A methionine on an exposed strand marks this site on the target, a SPOR domain-containing protein from Brevundimonas, with a tryptophan and several arginines elsewhere on the same face. The binder is a helical miniprotein of 74 residues. All structures and binding outcomes here come from computer modelling rather than measurement.

Target sequence: PAREPARTAARAPAGRWAVQVGAFRDEKVANDWLTELNRRFRTQFAAAERNVQTAGDWYRSRFTGLTETGAKSACEALAERRVTCMVIGPD

Starting binder: QSLEELLKKYAKSPETYAQLQSMMPEFIKLFRRKRKRGKLSEAEKQFLRFLATAGISPKKAEEILKALKKEVNQ

The two are predicted to dock like this:
């Protein structure tokens, strides 16, 4: 059974929440924004994964792998510093 | 006026418009789900806060909210 894929890898989804912090026409800019915010908000994003999602002509800057509480508190912290942020839930 | 037209009209810059427009599909999904659960006010609060953070005045934000809700009902 060595080749059986972990298709049932629906293991504990501890971080199914995300936040979107920007959208850019240039992938490097989208990545640079994530790097900048990860540095400025280290506590909020320490456990997050950085993800640039392509959507049409846009590169969306997202932090993924967050808990619901983590995503909400991250967006609150960003809002205090005038950085747009939307909590994105699994549903 | 349509949601997209209002966003373009009221965004302070092309970059702000892009940020707003990119998130509208997610907000539409959020509104539809919260409406079904009788919690639409929670979605409205998040949306208005998002717009305020992007620099949209309260009066303009209410216009955008109305347009979003119209889109949600389609």
């Amino acid at each position: 059974p060595a080749r059986e894929p972990a298709r049932t890898a629906a293991r504990a989804p501890a971080g199914r929440w995300a936040v979107q912090v920007g959208a850019f026409r240039d992938e490097k800019v989208a990545n640079d924004w994530l790097t900048e915010l990860n540095r400025r908000f280290r506590t909020q994003f320490a456990a997050a994964e950085r993800n640039v999602q392509t959507a049409g002509d846009w590169y969306r800057s997202r932090f993924t792998g967050l808990t619901e509480t983590g995503a909400k508190s991250a967006c609150e912290a960003l809002a205090e510093r005038r950085v747009t942020c939307m909590v994105i839930g699994p549903d | 006026q349509s949601l997209e037209e209002l966003l373009k009209k009221y965004a302070k810059s092309p970059e702000t418009y892009a940020q707003l427009q990119s998130m509208m599909p997610e907000f539409i999904k959020l509104f539809r789900r919260k409406r079904k659960r009788g919690k639409l006010s929670e979605a409205e609060k998040q949306f208005l806060r998002f717009l305020a953070t992007a620099g949209i005045s309260p009066k303009k934000a209410e216009e955008i909210l109305k347009a979003l809700k119209k889109e949600v009902n389609q």

Each mutant is compared with the parent sequence, meaning the best design so far.

Problem: The edits are Q to V at position 19 and M to L at position 23, on the binder's second helix. Q19 touches target A23 and hydrogen-bonds to its backbone, while M23 lies against target Q20 and M86. Would this mutant be predicted to bind better or worse?

Solution: Neither; about the same, so the parent stays. V19 trades the hydrogen bond for contact with target G22, and L23 keeps both partners. Leucine seems a fair hydrophobic substitute.

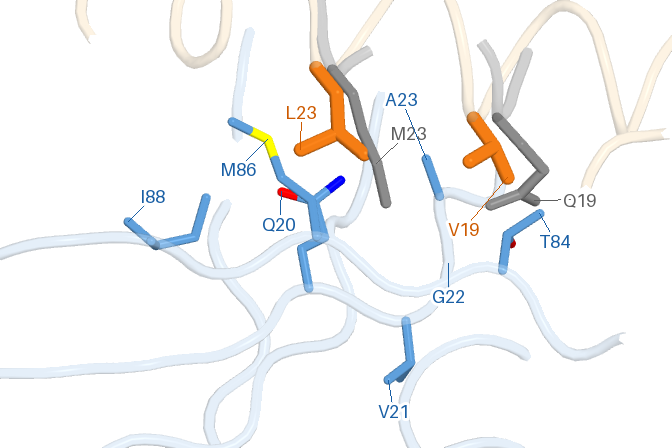
Q to V at position 19 and M to L at position 23 near target Q20, G22, A23 and M86, with old side chains gray, new ones orange and target residues blue. Dashes in these pictures mark polar contacts in a single prediction; the description keeps to bonds found in a majority of the models.

Problem: This mutant has E to Q at position 26, Q to D at position 46 and R to P at position 49. E26 forms a salt bridge with target R62 and touches M86 and I88. On the third helix, Q46 hydrogen-bonds to the target's V87 backbone and R49 grazes its A79. Is this the better predicted binder?

Solution: No, predicted far worse, with no reliable pose. Lost charge, a lost hydrogen bond or a helix-distorting proline could each be responsible.

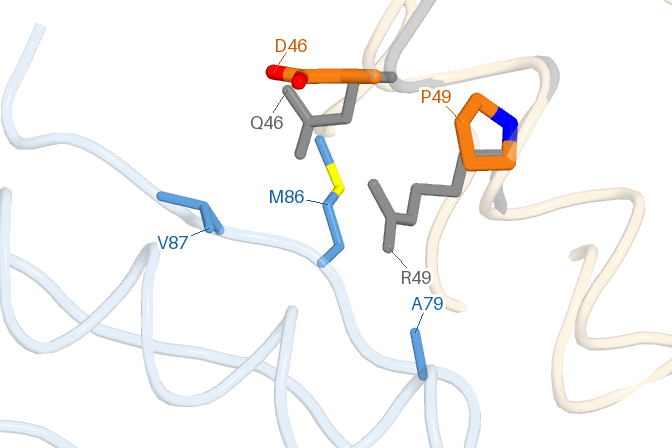
Q to D at position 46 and R to P at position 49, overlaid on the parent's pose near target A79, M86 and V87.

Problem: Binder A18, on the second helix, rests against target W58. Is a gain, a loss or no change expected from A to E at position 18?

Solution: A predicted gain, and this becomes the parent. E18 still touches W58, so the contacts do not explain the result. Attraction to nearby target R25 is one possibility.

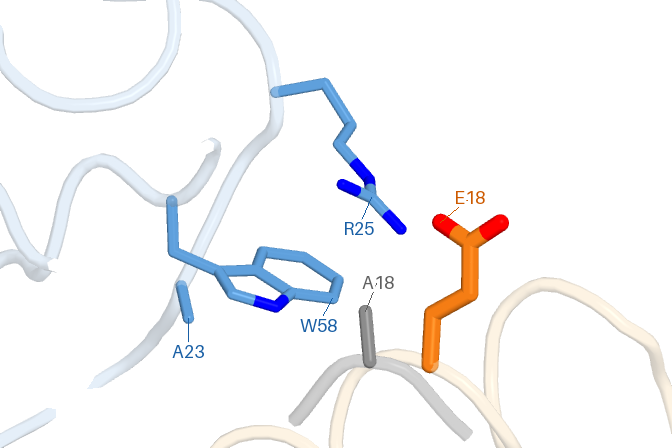
A to E at position 18, with target A23, R25 and W58.

Problem: Binder Q19 hydrogen-bonds to the target's A23 backbone, and F50, on the third helix, sits against target T84. Do Q to M at position 19 and F to W at position 50 make the binder stickier in the model?

Solution: No, it is predicted to be far less sticky, and no convincing pose emerges. Since the valine mutant tolerated losing that hydrogen bond, the bulky tryptophan is the likelier suspect, though it is not tested alone.

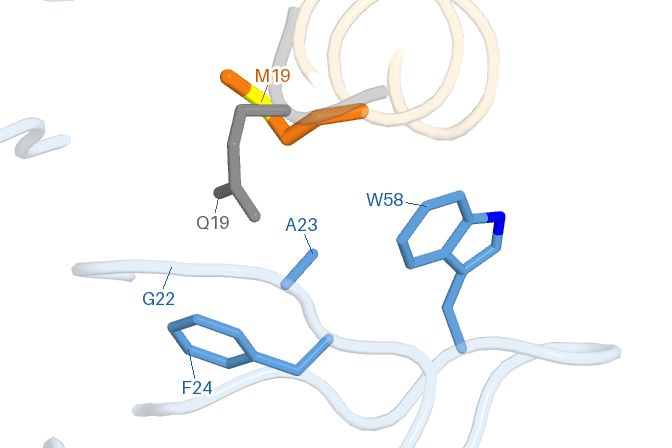
Q to M at position 19, with target G22, A23, F24 and W58.

Problem: Binder F27, on the second helix, leans on target M86. Is F to Y at position 27 a predicted improvement?

Solution: No, a predicted step backward. Y27 still meets M86, but binder M23 slips from M86 toward target V21, and binder T53 exchanges target V83 for A79. The added hydroxyl may unsettle the hydrophobic packing around the methionine.

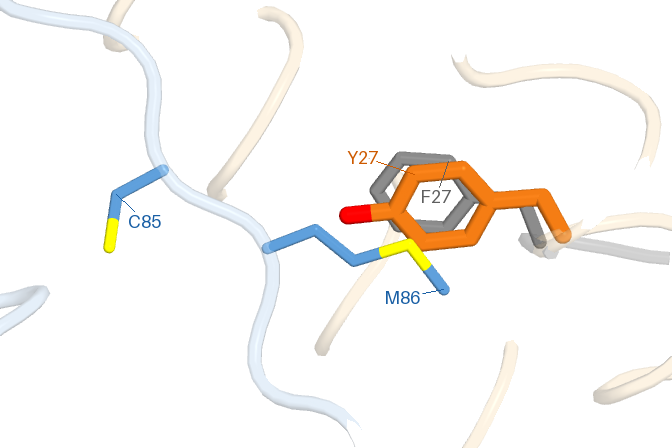
F to Y at position 27, with target C85 and M86.

Problem: Binder Q46 touches target V87 and hydrogen-bonds to its backbone. Would Q to W at position 46 be expected to bind better or worse?

Solution: Far worse than the parent, by prediction, with no dependable pose. A slim, flexible amide suits an exposed strand backbone, and a rigid indole probably cannot reproduce that fit.

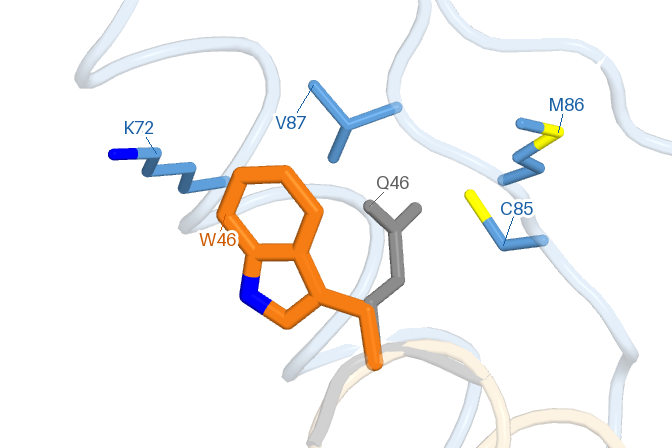
Q to W at position 46, overlaid on the parent's pose near target K72, C85, M86 and V87.

Problem: The edits are E to D at position 26 and T to V at position 53. E26 pairs with target R60 and R62 and touches M86 and I88, while T53, on the third helix, meets target R82, V83 and T84. Is this mutant predicted to be the better binder?

Solution: Yes, predicted better, and both edits carry forward. D26 keeps both salt bridges and adds a hydrogen bond to target Q20, while V53 adds contact with target A79. Binder E18 loses its contact with W58, and Q19 its hydrogen bond. A shorter acid and a more hydrophobic side chain could both help, but their effects cannot be separated.

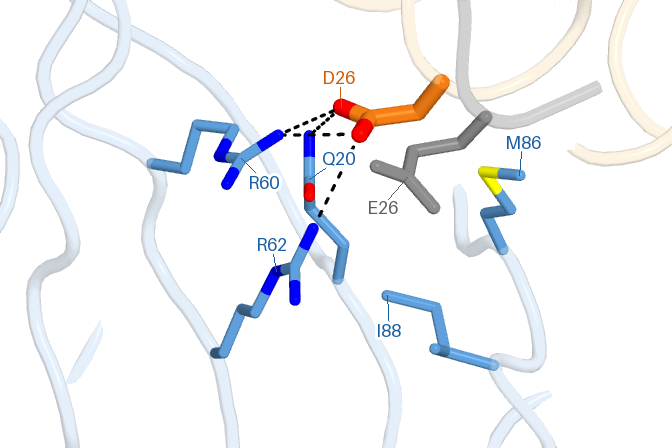
E to D at position 26, with target Q20, R60, R62, M86 and I88.

Problem: Binder S22, on the second helix, touches target A23 and W58, F27 touches M86, and F50 touches T84. Does the model give a gain, a loss or no change for S to T at position 22, F to V at position 27 and F to L at position 50?

Solution: A large predicted loss. T22 gains hydrogen bonds to target Q20 and R60, and V27 and L50 both touch M86, but binder D26 and L30 lose that methionine. Removing two aromatic rings may cost more than the new bonds repay.

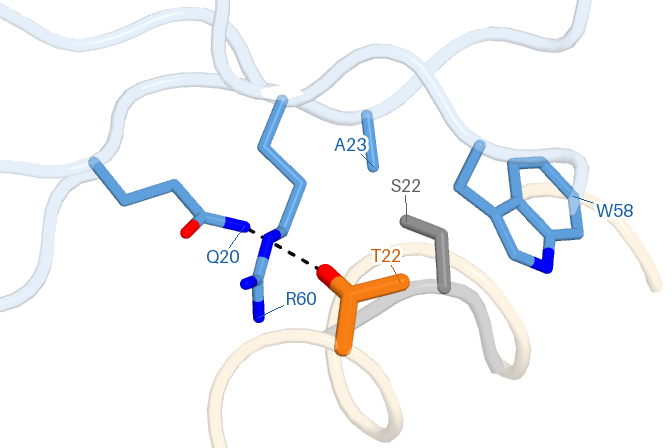
S to T at position 22, with target Q20, A23, W58 and R60.

Problem: The ring of binder F50 covers target T84. Does F to Q at position 50 make the binder stickier in the model?

Solution: No, it is predicted to be much less sticky. Q50 hydrogen-bonds to the target's C85 backbone but leaves T84, and binder M23 loses target Q20 and G22. The ring apparently provides support that one polar bond cannot replace.

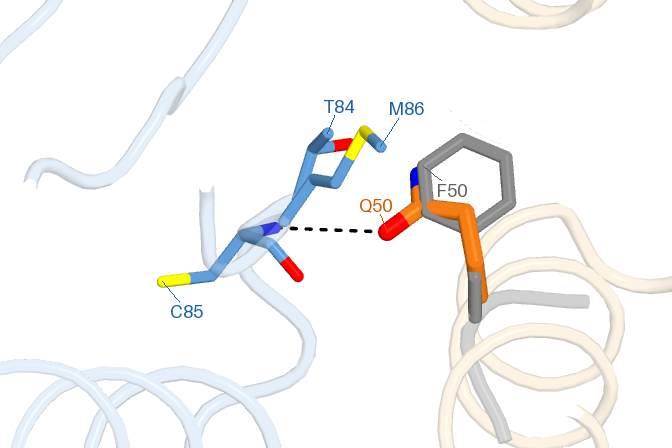
F to Q at position 50, with target T84, C85 and M86.

Problem: Along the second helix come D to E at position 26, L to Q at position 30 and K to H at position 34. D26 engages target Q20, R60, R62 and M86, L30 rests on M86, and K34 brushes target D91. Is this a predicted improvement?

Solution: No, a long step backward in the prediction. E26 touches M86 and I88 without salt bridges, Q30 leaves M86 to bond with the target's V87 backbone, and H34 has no lasting contact. Binder E18 gains a salt bridge to target R25, which seems too little to offset the central losses.

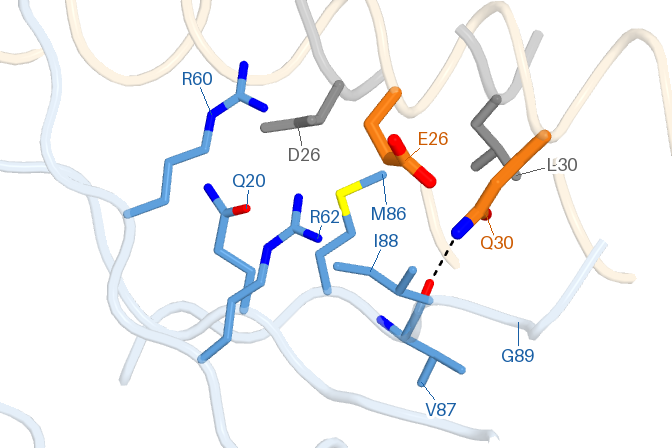
D to E at position 26 and L to Q at position 30, with target Q20, R60, R62, M86 and V87.

Problem: This mutant has K to F at position 34, F to W at position 50 and A to Q at position 54. K34 skims target D91, F50 lies on target T84, and A54 just reaches T84. Would it be expected to bind better or worse?

Solution: It is predicted to bind far worse, without a credible pose. Both mutants with W50 end this way, suggesting limited room there, although other edits accompany it each time.

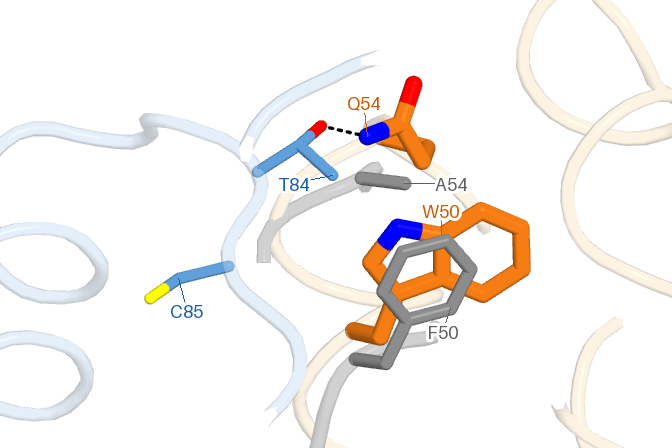
F to W at position 50 and A to Q at position 54, with target T84 and C85.

Problem: Binder S22 sits against target A23 and W58. Is the mutant with S to G at position 22 predicted to be the better binder?

Solution: Yes, predicted better, making it the parent. G22 only grazes target A23, W58 and R60, but binder E18 regains W58 and contacts target R25, hydrogen-bonding to its backbone. Binder K29 also moves away from the like-charged R60. Glycine usually destabilizes helices, yet here it may let the helix settle more comfortably.

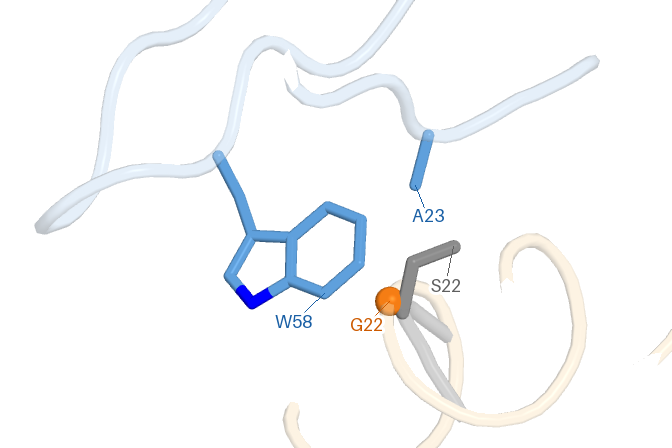
S to G at position 22, with target A23 and W58.

Problem: Binder D26 bridges target R60 and R62 and contacts Q20 and M86, while Q46 touches target M86 and bonds to the V87 backbone. Is a gain, a loss or no change expected from D to I at position 26 with Q to M at position 46?

Solution: A large predicted loss. Neither new residue keeps a stable contact. Hydrophobic side chains cannot supply these salt bridges and hydrogen bonds, so two anchors probably go at once.

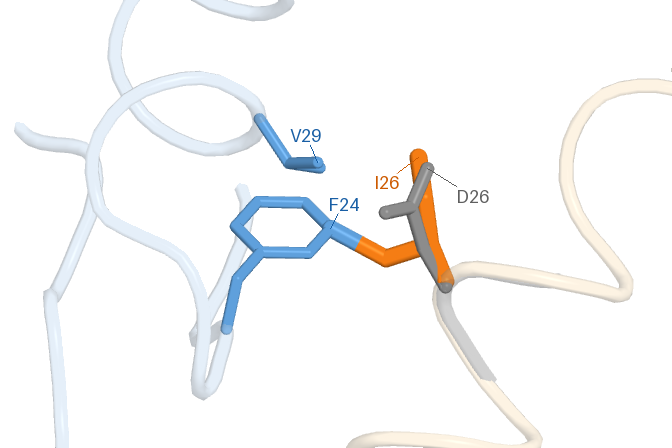
D to I at position 26, with the old binder overlaid on the new pose near target F24 and V29.

Problem: Binder T16, on the second helix, has no persistent target contact. Does T to I at position 16 make the binder stickier in the model?

Solution: No, it is predicted to be about equally sticky, and the parent stays. I16 also stays clear of the target, which likely explains the tie, although binder E18 loses some contact with target R25.

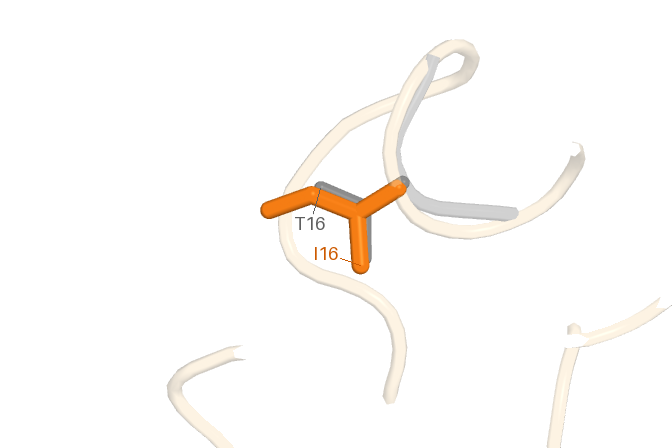
T to I at position 16, with no target residue near enough to draw.

Problem: The edits are G to T at position 22, D to Q at position 26 and V to S at position 53. Binder G22 lightly touches target A23, W58 and R60, D26 pairs with R60 and R62, and V53 nestles among A79, R82, V83 and T84. Is this a predicted improvement?

Solution: No, a large predicted setback. T22 meets W58, Q26 bonds to target Q20 but forms no salt bridges, and S53 loses V83. Binder E18 also lets go of target R25. Added bulk, lost charge and reduced hydrophobic contact may all contribute.

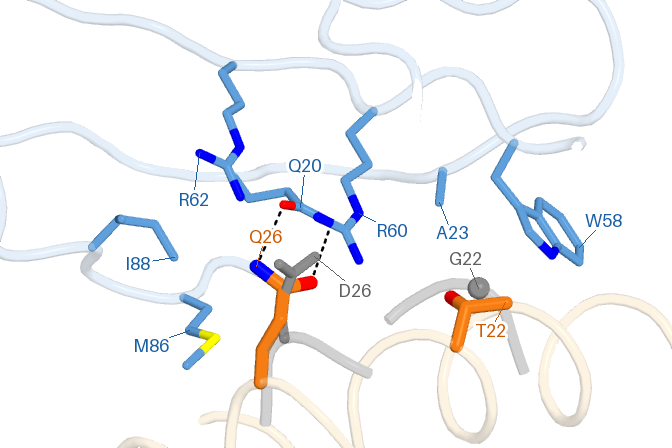
G to T at position 22 and D to Q at position 26, with target Q20, W58, R60, R62 and M86.

Problem: This mutant has R to K at position 33, F to Y at position 50 and E to N at position 62. R33, on the second helix, bonds to the target's P90 backbone and pairs with D91. F50 covers target T84, and E62, on the fourth helix, has no regular contact. Would it be expected to bind better or worse?

Solution: Better than the parent, by prediction, so all three edits stay. K33 keeps only the P90 bond, Y50 extends to target C85, and N62 remains off the interface. Binder E18 loses its hydrogen bond to target R25. Broader ring contact may help, but no edit can take sole credit.

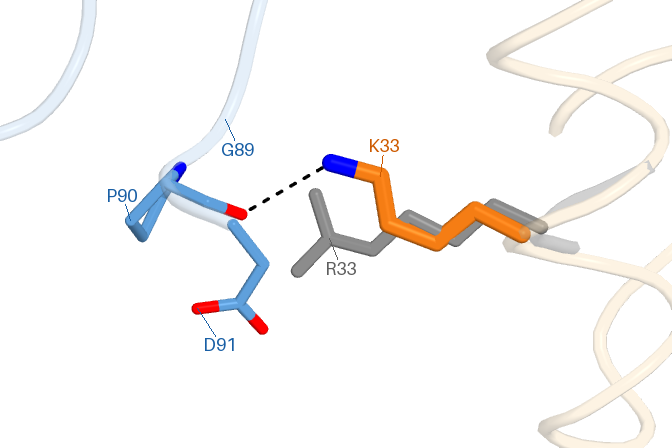
R to K at position 33, with target G89, P90 and D91.

That mutant is the best design overall, with a confidently modelled interface and far better predicted binding than the start. Its changed residues are E18, G22, D26, K33, Y50, V53 and N62.

Final binder: QSLEELLKKYAKSPETYEQLQGMMPDFIKLFRKKRKRGKLSEAEKQFLRYLAVAGISPKKANEILKALKKEVNQ

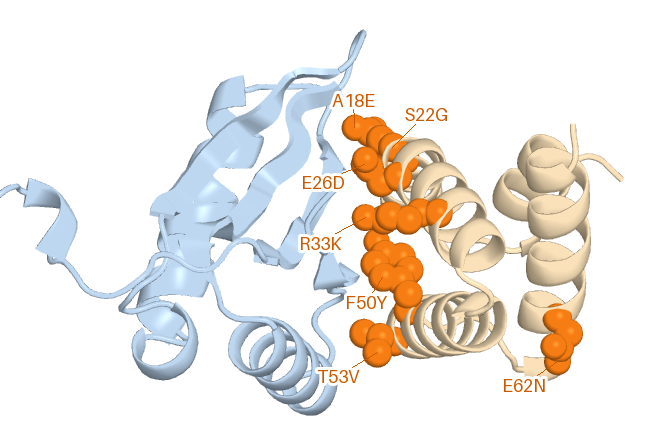
The final complex, with the target pale blue, the binder pale orange and side chains that differ from the start as orange spheres.

For this target, the predictions favor hydrophobic cover around its M86 from binder M23, F27 and L30, next to an acid at position 26 that reaches target R60 and R62. Aspartate fills that role in the best designs. Toward target W58, they favor glutamate at position 18 and glycine at position 22. On the third helix, they favor Q46 for the target's V87 backbone, phenylalanine or tyrosine at position 50 over T84, and a compact side chain such as valine at position 53.

Single edits argue against tyrosine at position 27, tryptophan at 46 and glutamine at 50. Combined edits also caution against threonine at 22, an uncharged residue at 26 and tryptophan at 50. Throughout, a new hydrogen bond seems a poor trade for established packing or salt bridges.